Target, a bacterial YhcG PDDEXK nuclease domain-containing protein: MVEHLERFLLELGAGFAFVGRQVHLDVAEEDFYIDLLFYHLKLRSFVVVDLKIGPFKPEYAGKINFYCNVVDDQYRHDTDNPTIGLILCQDKKRVLAEYALRGMNKPIGISEYELTRALPEEFKSALPTIEQIEAELSSDLYD

Starting design, an 81-residue minibinder: GNYVVVYQKFTITIEDDPDPEKIRRRYRKVIRILKKLLNSPKTPELIKLVLAALIALIKSSPPDEPATFTILLPYKEPKSQ

Backbone model:
């Protein structure tokens, strides 16, 4: 999964510069390893990517935040913006969700964004709504 | 510190089907739509980052298997007290 993700990210050419995989961090004599580290040329930030098989768990947020802080201390230059963390989860087990959602008719399920009160206002207005995404997916009936 | 970590969460599910070609079409359709959004000049750069990561994550999956893909973008916000 990691090798495929790295390749596809670079192929998309979305402003990522690859820094490394399994990047070693030495913190207080303990060893930690970042799955993937990028630098985003337009955002001028390092990007820490952490890959998980299975559903999101709240403890992952603390881990990615810790990695971002270490990168800010050890890699970031004063002219860089704060490090961005991304947690990517891929869950192939859906048995319980399917039973709970029995009767849903959409072949592609898209959850609305989980918005917190803290989301910066400029991102709220720029995000595609679930209705806009569903309209695009529905309008493409003969793909 | 004096902050909390908050999240923007993006989730897409590719549903199962007895016909694997229908699953493959769902993957192609989702990727096409996300690329359309990625290539739009109206899309902010941070959102383009998330869209690119989401497309890459989806493309890393076997295209004949159902899956749920989630991306979280954590960021820091000062505590309100």
């Amino acid at each position: 999964m990691v090798e495929h993700l790295e390749r596809f990210l670079l192929e998309l050419g979305a402003g990522f510069a690859f820094v490394g995989r399994q990047v070693h961090l030495d913190v207080a004599e303990e060893d930690f390893y970042i799955d993937l580290l990028f630098y985003h040329l337009k955002l001028r930030s390092f990007v820490v990517v952490d890959l998980k098989i299975g559903p999101f768990k709240p403890e992952y947020a603390g881990k990615i935040n810790f990695y971002c802080n270490v990168v800010d201390d050890q890699y970031r230059h004063d002219t860089d913006n704060p490090t961005i963390g991304l947690i990517l989860c891929q869950d192939k087990k859906r048995v319980l969700a399917e039973y709970a959602l029995r009767g849903m008719n959409k072949p592609i399920g898209i959850s609305e964004y989980e918005l917190t009160r803290a989301l910066p206002e400029e991102f709220k207005s720029a995000l595609p709504t679930i209705e806009q995404i569903e309209a695009e997916l529905s309008s493409d009936l003969y793909d | 510190g004096n902050y909390v970590v908050v999240y923007q969460k993006f989730t897409i599910t590719i549903e199962d089907d007895p016909d694997p070609e229908k699953i493959r079409r769902r993957y192609r359709k989702v990727i096409r739509i996300l690329k359309k959004l990625l290539n739009s000049p109206k899309t902010p750069e941070l959102i383009k980052l998330v869209l690119a990561a989401l497309i890459a994550l989806i493309k890393s999956s076997p295209p004949d298997e159902p899956a749920t893909f989630t991306i979280l973008l954590p960021y820091k916000e000062p505590k309100s007290q």

The binder's first strand lies along target G109 to E114, and its second along target G85 to D91. Its first helix meets target E136, L137 and D140, while its second covers a hydrophobic surface that includes target L5, F8, L12, F16 and L88. All structures and binding outcomes here are computed, not measured.

The first variant is F10I/A56Y. Binder F10 rests on target Y113 and L127, and binder A56 on target L5, F8 and L9. The pair is predicted to worsen binding. I10 holds no steady contact, while Y56 trades target L5 and L9 for M1, R7 and L88. Lost aromatic packing or crowding at 56 could be responsible.

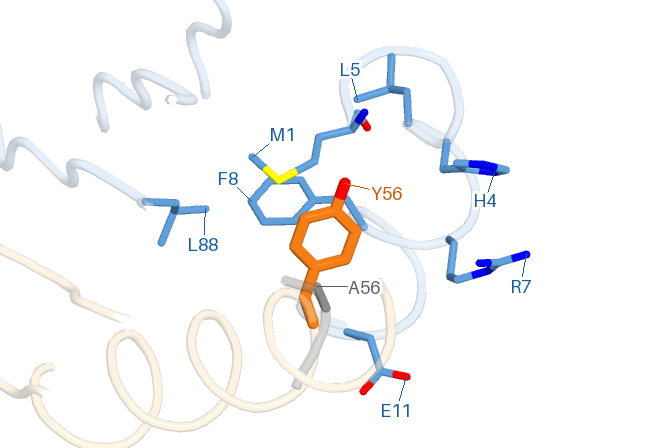
A56Y near target M1, L5, R7 and F8, with the old side chain gray, the new one orange and target residues blue. Dashes in these pictures mark polar contacts in a single prediction; the text follows the consensus of the predictions, so the two can differ.

The binder is changed by Y7S/L72H, where Y7 touches target A61 and L72 meets target F56 and I87. No net effect on binding is predicted. S7 only grazes the target, but H72 keeps the packing and the backbone hydrogen bond to target I87, which may explain the tolerance.

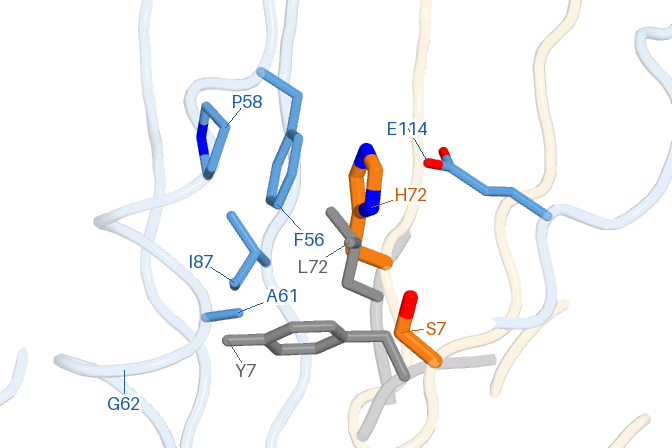
Y7S/L72H with target F56, A61 and I87.

E15D shortens a loop residue that touches target P107 and bonds to its backbone. The modelled variant binds about as before. D15 loses those contacts and approaches the like-charged target E98, so the contacts do not explain the tolerance.

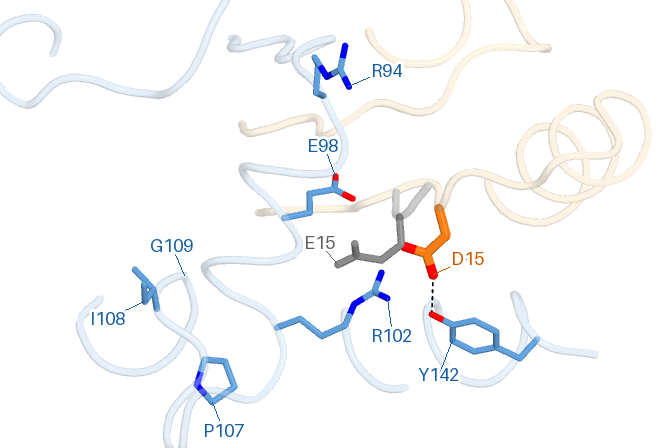
E15D with target E98 and P107.

Consider L57S, at a second-helix leucine lying against target L88. Predicted binding worsens. S57 merely brushes target Q90, and a small polar side chain probably leaves this hydrophobic patch poorly covered.

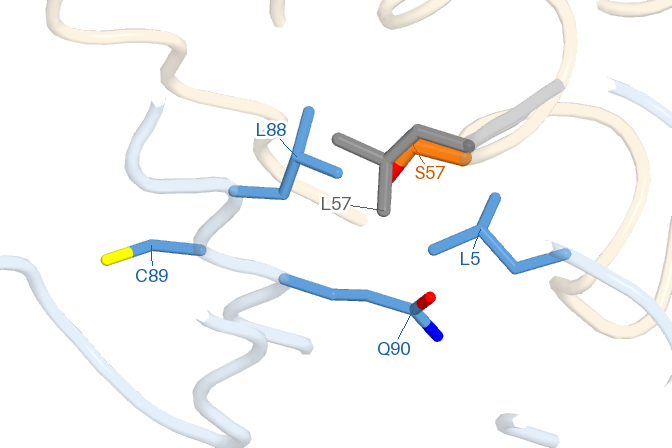
L57S with target L5, L88 and Q90.

E65W replaces a loop glutamate salt-bridged to target K92. Little change in computed binding follows. W65 lies against target K92 and R94, and ring packing on these long side chains may offset the lost charge pair.

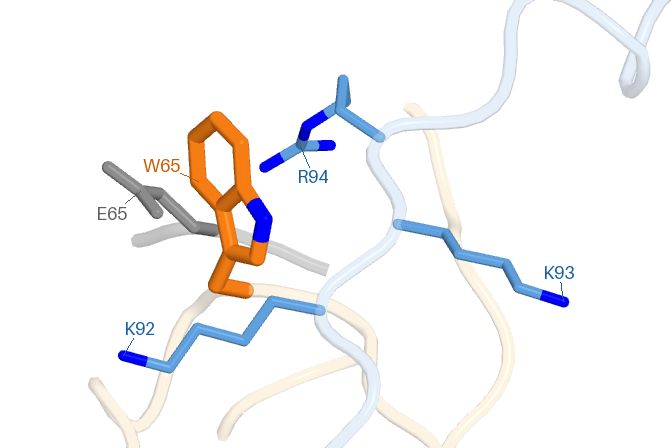
E65W with target K92 and R94.

In L37V/L57M, the original L37 skims target P128 and L57 contacts target L88. The edits make the modelled design bind worse. V37 now rests on target P128 and M57 still reaches target L88. Methionine's flexibility may be a cost, but the contacts give no clear cause.

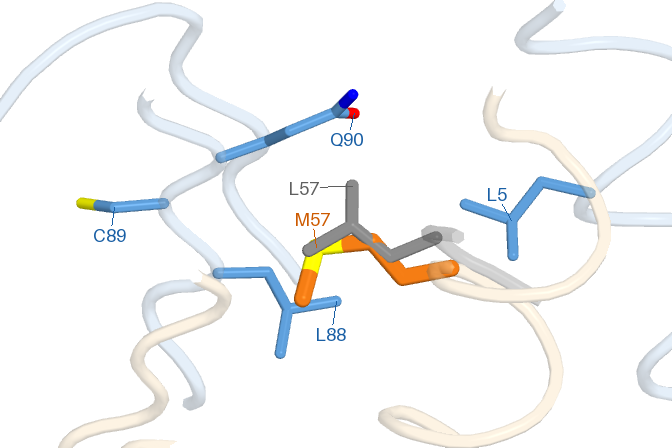
L57M with target L5 and L88.

Consider P44M/I47Y, at residues touching target A126 and L127, respectively. The pair tends to leave predicted binding alone. M44 adds target F123 and Y47 adds target P128, so extra bulk against this target loop apparently brings little.

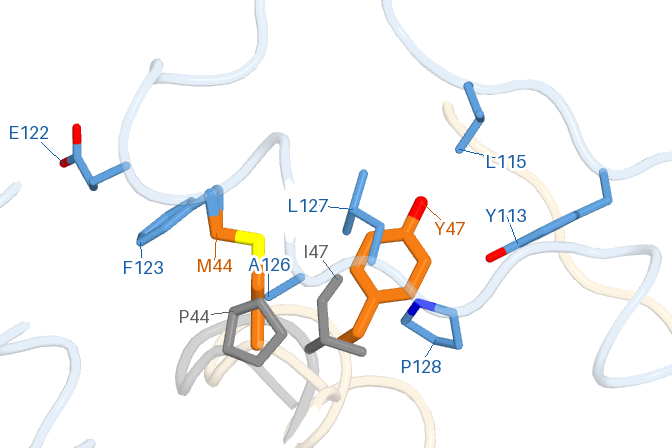
P44M/I47Y with target F123, A126, L127 and P128.

The binder is changed by E15P/I47E, where E15 bonds to the backbone of target P107 and I47 touches target L127. Predicted binding is enhanced. P15 gives up the hydrogen bond but nestles against target L101, P107 and I108, while E47 meets target A126 and L127. Proline may stiffen the loop against a nonpolar patch, though neither edit is tested alone. Both carry forward as the running best.

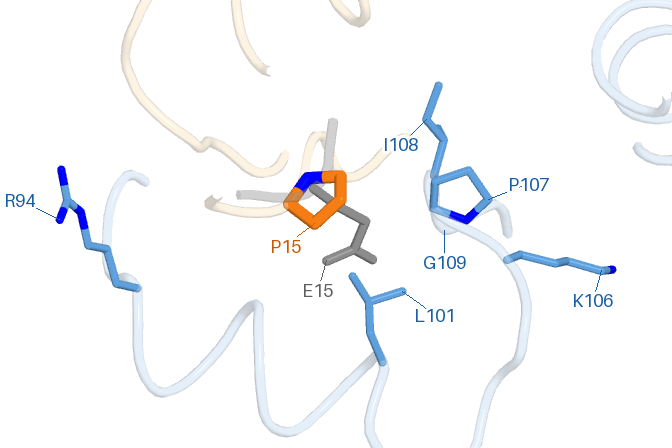
E15P with target L101, P107 and I108.

K9M/T11S alters the first strand, where K9 contacts target F56 and Y113, and the two positions form backbone bonds to target Y113 and S111. The variant is expected to bind much like the running best. These contacts all persist, suggesting that strand pairing matters more here than the lysine's charge or the threonine's methyl.

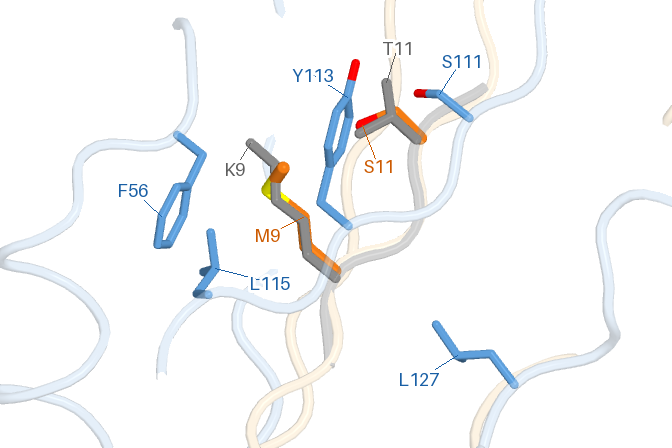
K9M/T11S with target F56, S111 and Y113.

Consider L49V, at a second-helix leucine surrounded by target F16, H40, L43, V47, I84 and L86. Predicted binding improves. V49 keeps only target F16 and H40, while binder L57 gains target L5. The smaller side chain may let the helix settle more comfortably. L49V joins the running best.

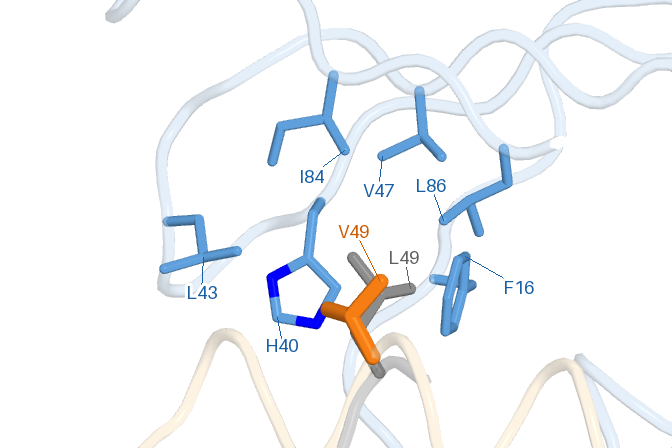
L49V with target F16, H40, L43 and I84.

T70V changes a second-strand residue whose backbone pairs with target C89. What follows is impaired binding in the prediction. V70 keeps that bond and adds packing there, but binder T11 loses its backbone bond to target S111. Removing the hydroxyl may shift how the strands sit.

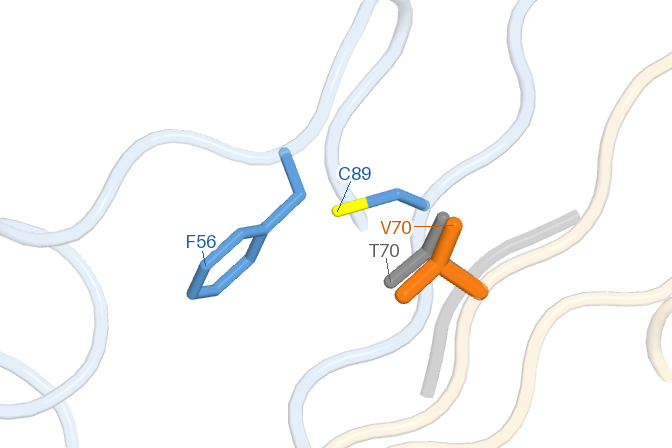
T70V with target F56 and C89.

In K29R/L57F, the original K29 touches target L137, and L57 touches target L5 and L88. The modelled design binds about equally well. R29 adds a salt bridge to target D140, and F57 extends to target L51, C89 and Q90. Binder A53 loses target L88, so the ring may largely redistribute packing.

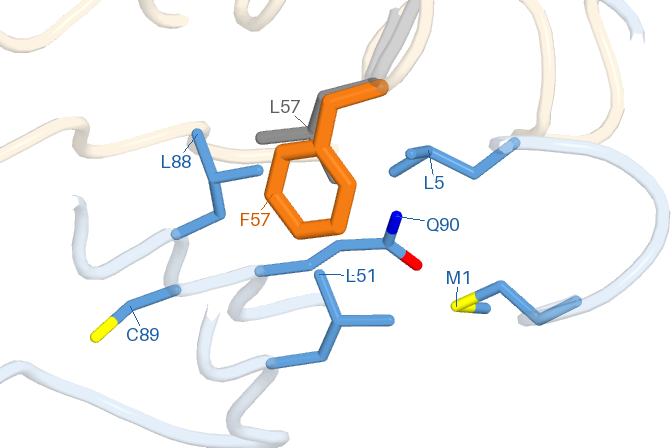
L57F with target L5, L51 and L88.

Consider R25Y/L46F, where R25 has no stable partner and L46 leans on target I84. The pair worsens computed binding. Y25 hardly reaches target L141, F46 adds target A126, and binder L57 loses target L5. The larger ring at 46 might displace the second helix, but either edit could be at fault.

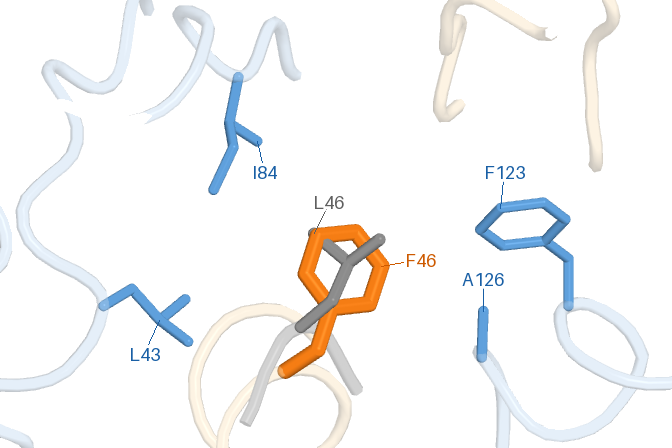
L46F with target I84 and A126.

The binder is changed by A67P, at the start of the second strand, where alanine lightly touches target D91 and K92. A large impairment of binding is predicted. P67 only grazes target D91, and the first strand loses packing against target Y113, L115 and L127. Proline's constrained backbone may distort the strand and reposition the binder.

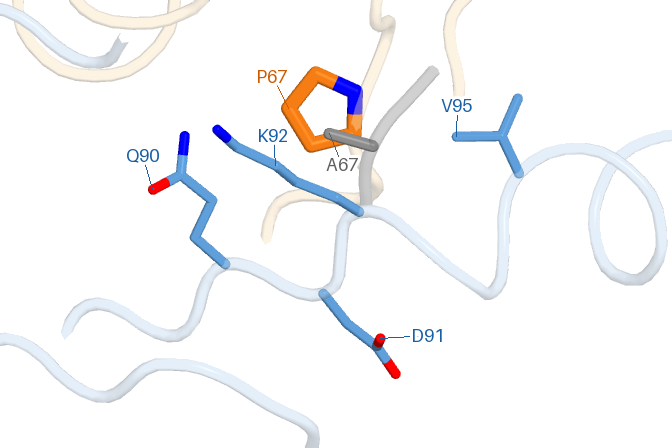
A67P with target D91 and K92.

R26F/V30L replaces first-helix residues that both contact target I108. The variant is predicted to bind worse. Both leave that residue, with F26 meeting target L137 and L141, and L30 only skimming target I133 and L137. The new shapes plausibly fit this helix face less well.

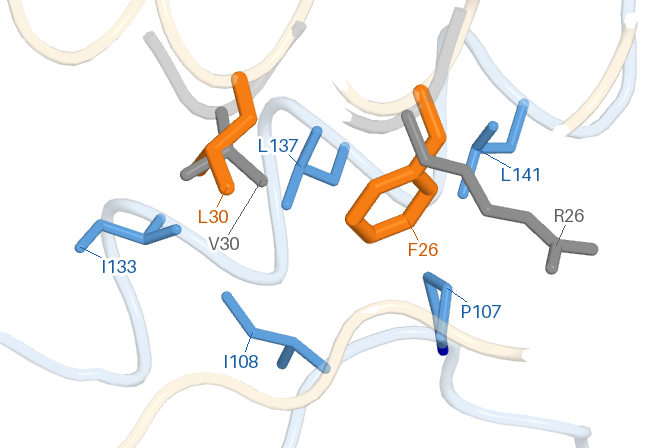
R26F/V30L with target I108, L137 and L141.

Consider P74V/Y75L in the second strand, where P74 touches target I64 and Y75 touches target F123. The pair improves predicted binding. V74 retains target I64 and gains a backbone hydrogen bond to target G85, while L75 has no lasting contact. Valine supplies the amide hydrogen that proline lacks, probably extending the strand pairing, although its effect is not isolated. Both edits join the running best.

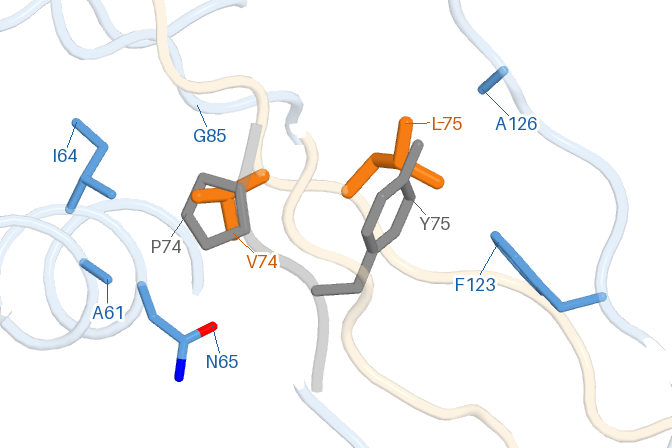
P74V/Y75L with target I64, G85 and F123.

The binder is changed by Q8K/K29R. Q8 contacts target Y113 and L127 and hydrogen-bonds to target S125, while K29 brushes target D140 and L141. No net effect on binding is computed. K8 forms salt bridges with target E112 and E114, and R29 with target D140. These may only repay the cost of shedding water.

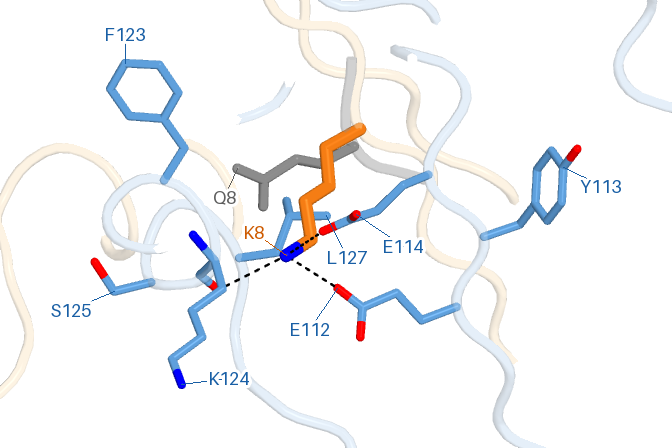
Q8K with target E112, E114 and S125.

Q8K alone replaces the same glutamine beside target Y113, S125 and L127. The design is expected to bind much as before. K8 again pairs with target E112 and E114, perhaps offsetting the lost hydrogen bond. Comparison with the previous variant suggests that K29R also contributes little.

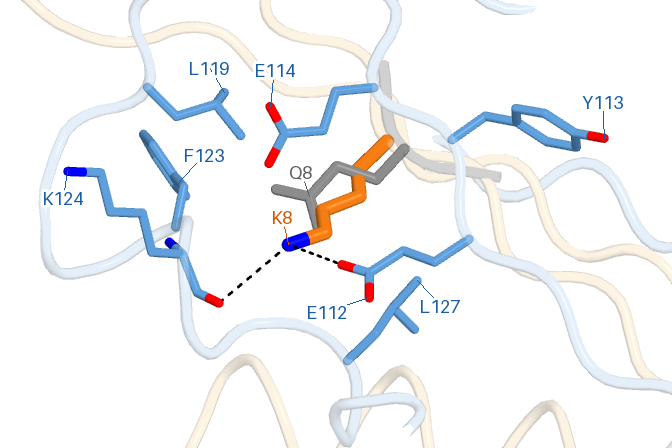
Q8K with target E112, E114 and L127.

The overall best carries E15P/I47E/L49V/P74V/Y75L. It is predicted to bind far better than the start, with a confidently modelled interface.

Its sequence: GNYVVVYQKFTITIPDDPDPEKIRRRYRKVIRILKKLLNSPKTPELEKVVLAALIALIKSSPPDEPATFTILLVLKEPKSQ

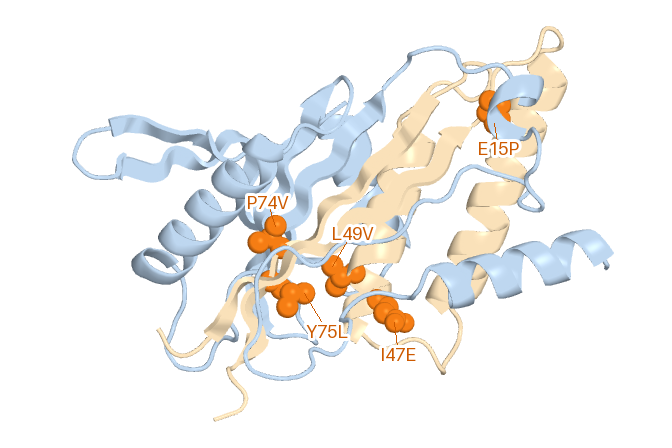
The whole final complex, with the target pale blue, the binder pale orange and side chains that differ from the start as orange spheres.

The predictions favor a binder that pairs backbone to backbone with the target: binder 9, 11 and 13 with target Y113, S111 and G109, and binder 68, 70, 72 and 74 with target D91, C89, I87 and G85. Threonine is preferred to valine at 70. Valine at 74 is favored together with leucine at 75, as is proline at 15 together with glutamate at 47.

Hydrophobic side chains appear to need fit more than size. On the binder, the predictions favor a compact valine at 49 against target F16 and H40, and leucine at 57 against target L5 and L88, with phenylalanine apparently tolerated. Paired edits also suggest keeping binder F10, V30, L46 and the small A56. Extra salt bridges from 8 or 29 bring no clear predicted gain. The changes to avoid are serine at 57, possibly bulky rings at 46 and 56, and above all proline at 67.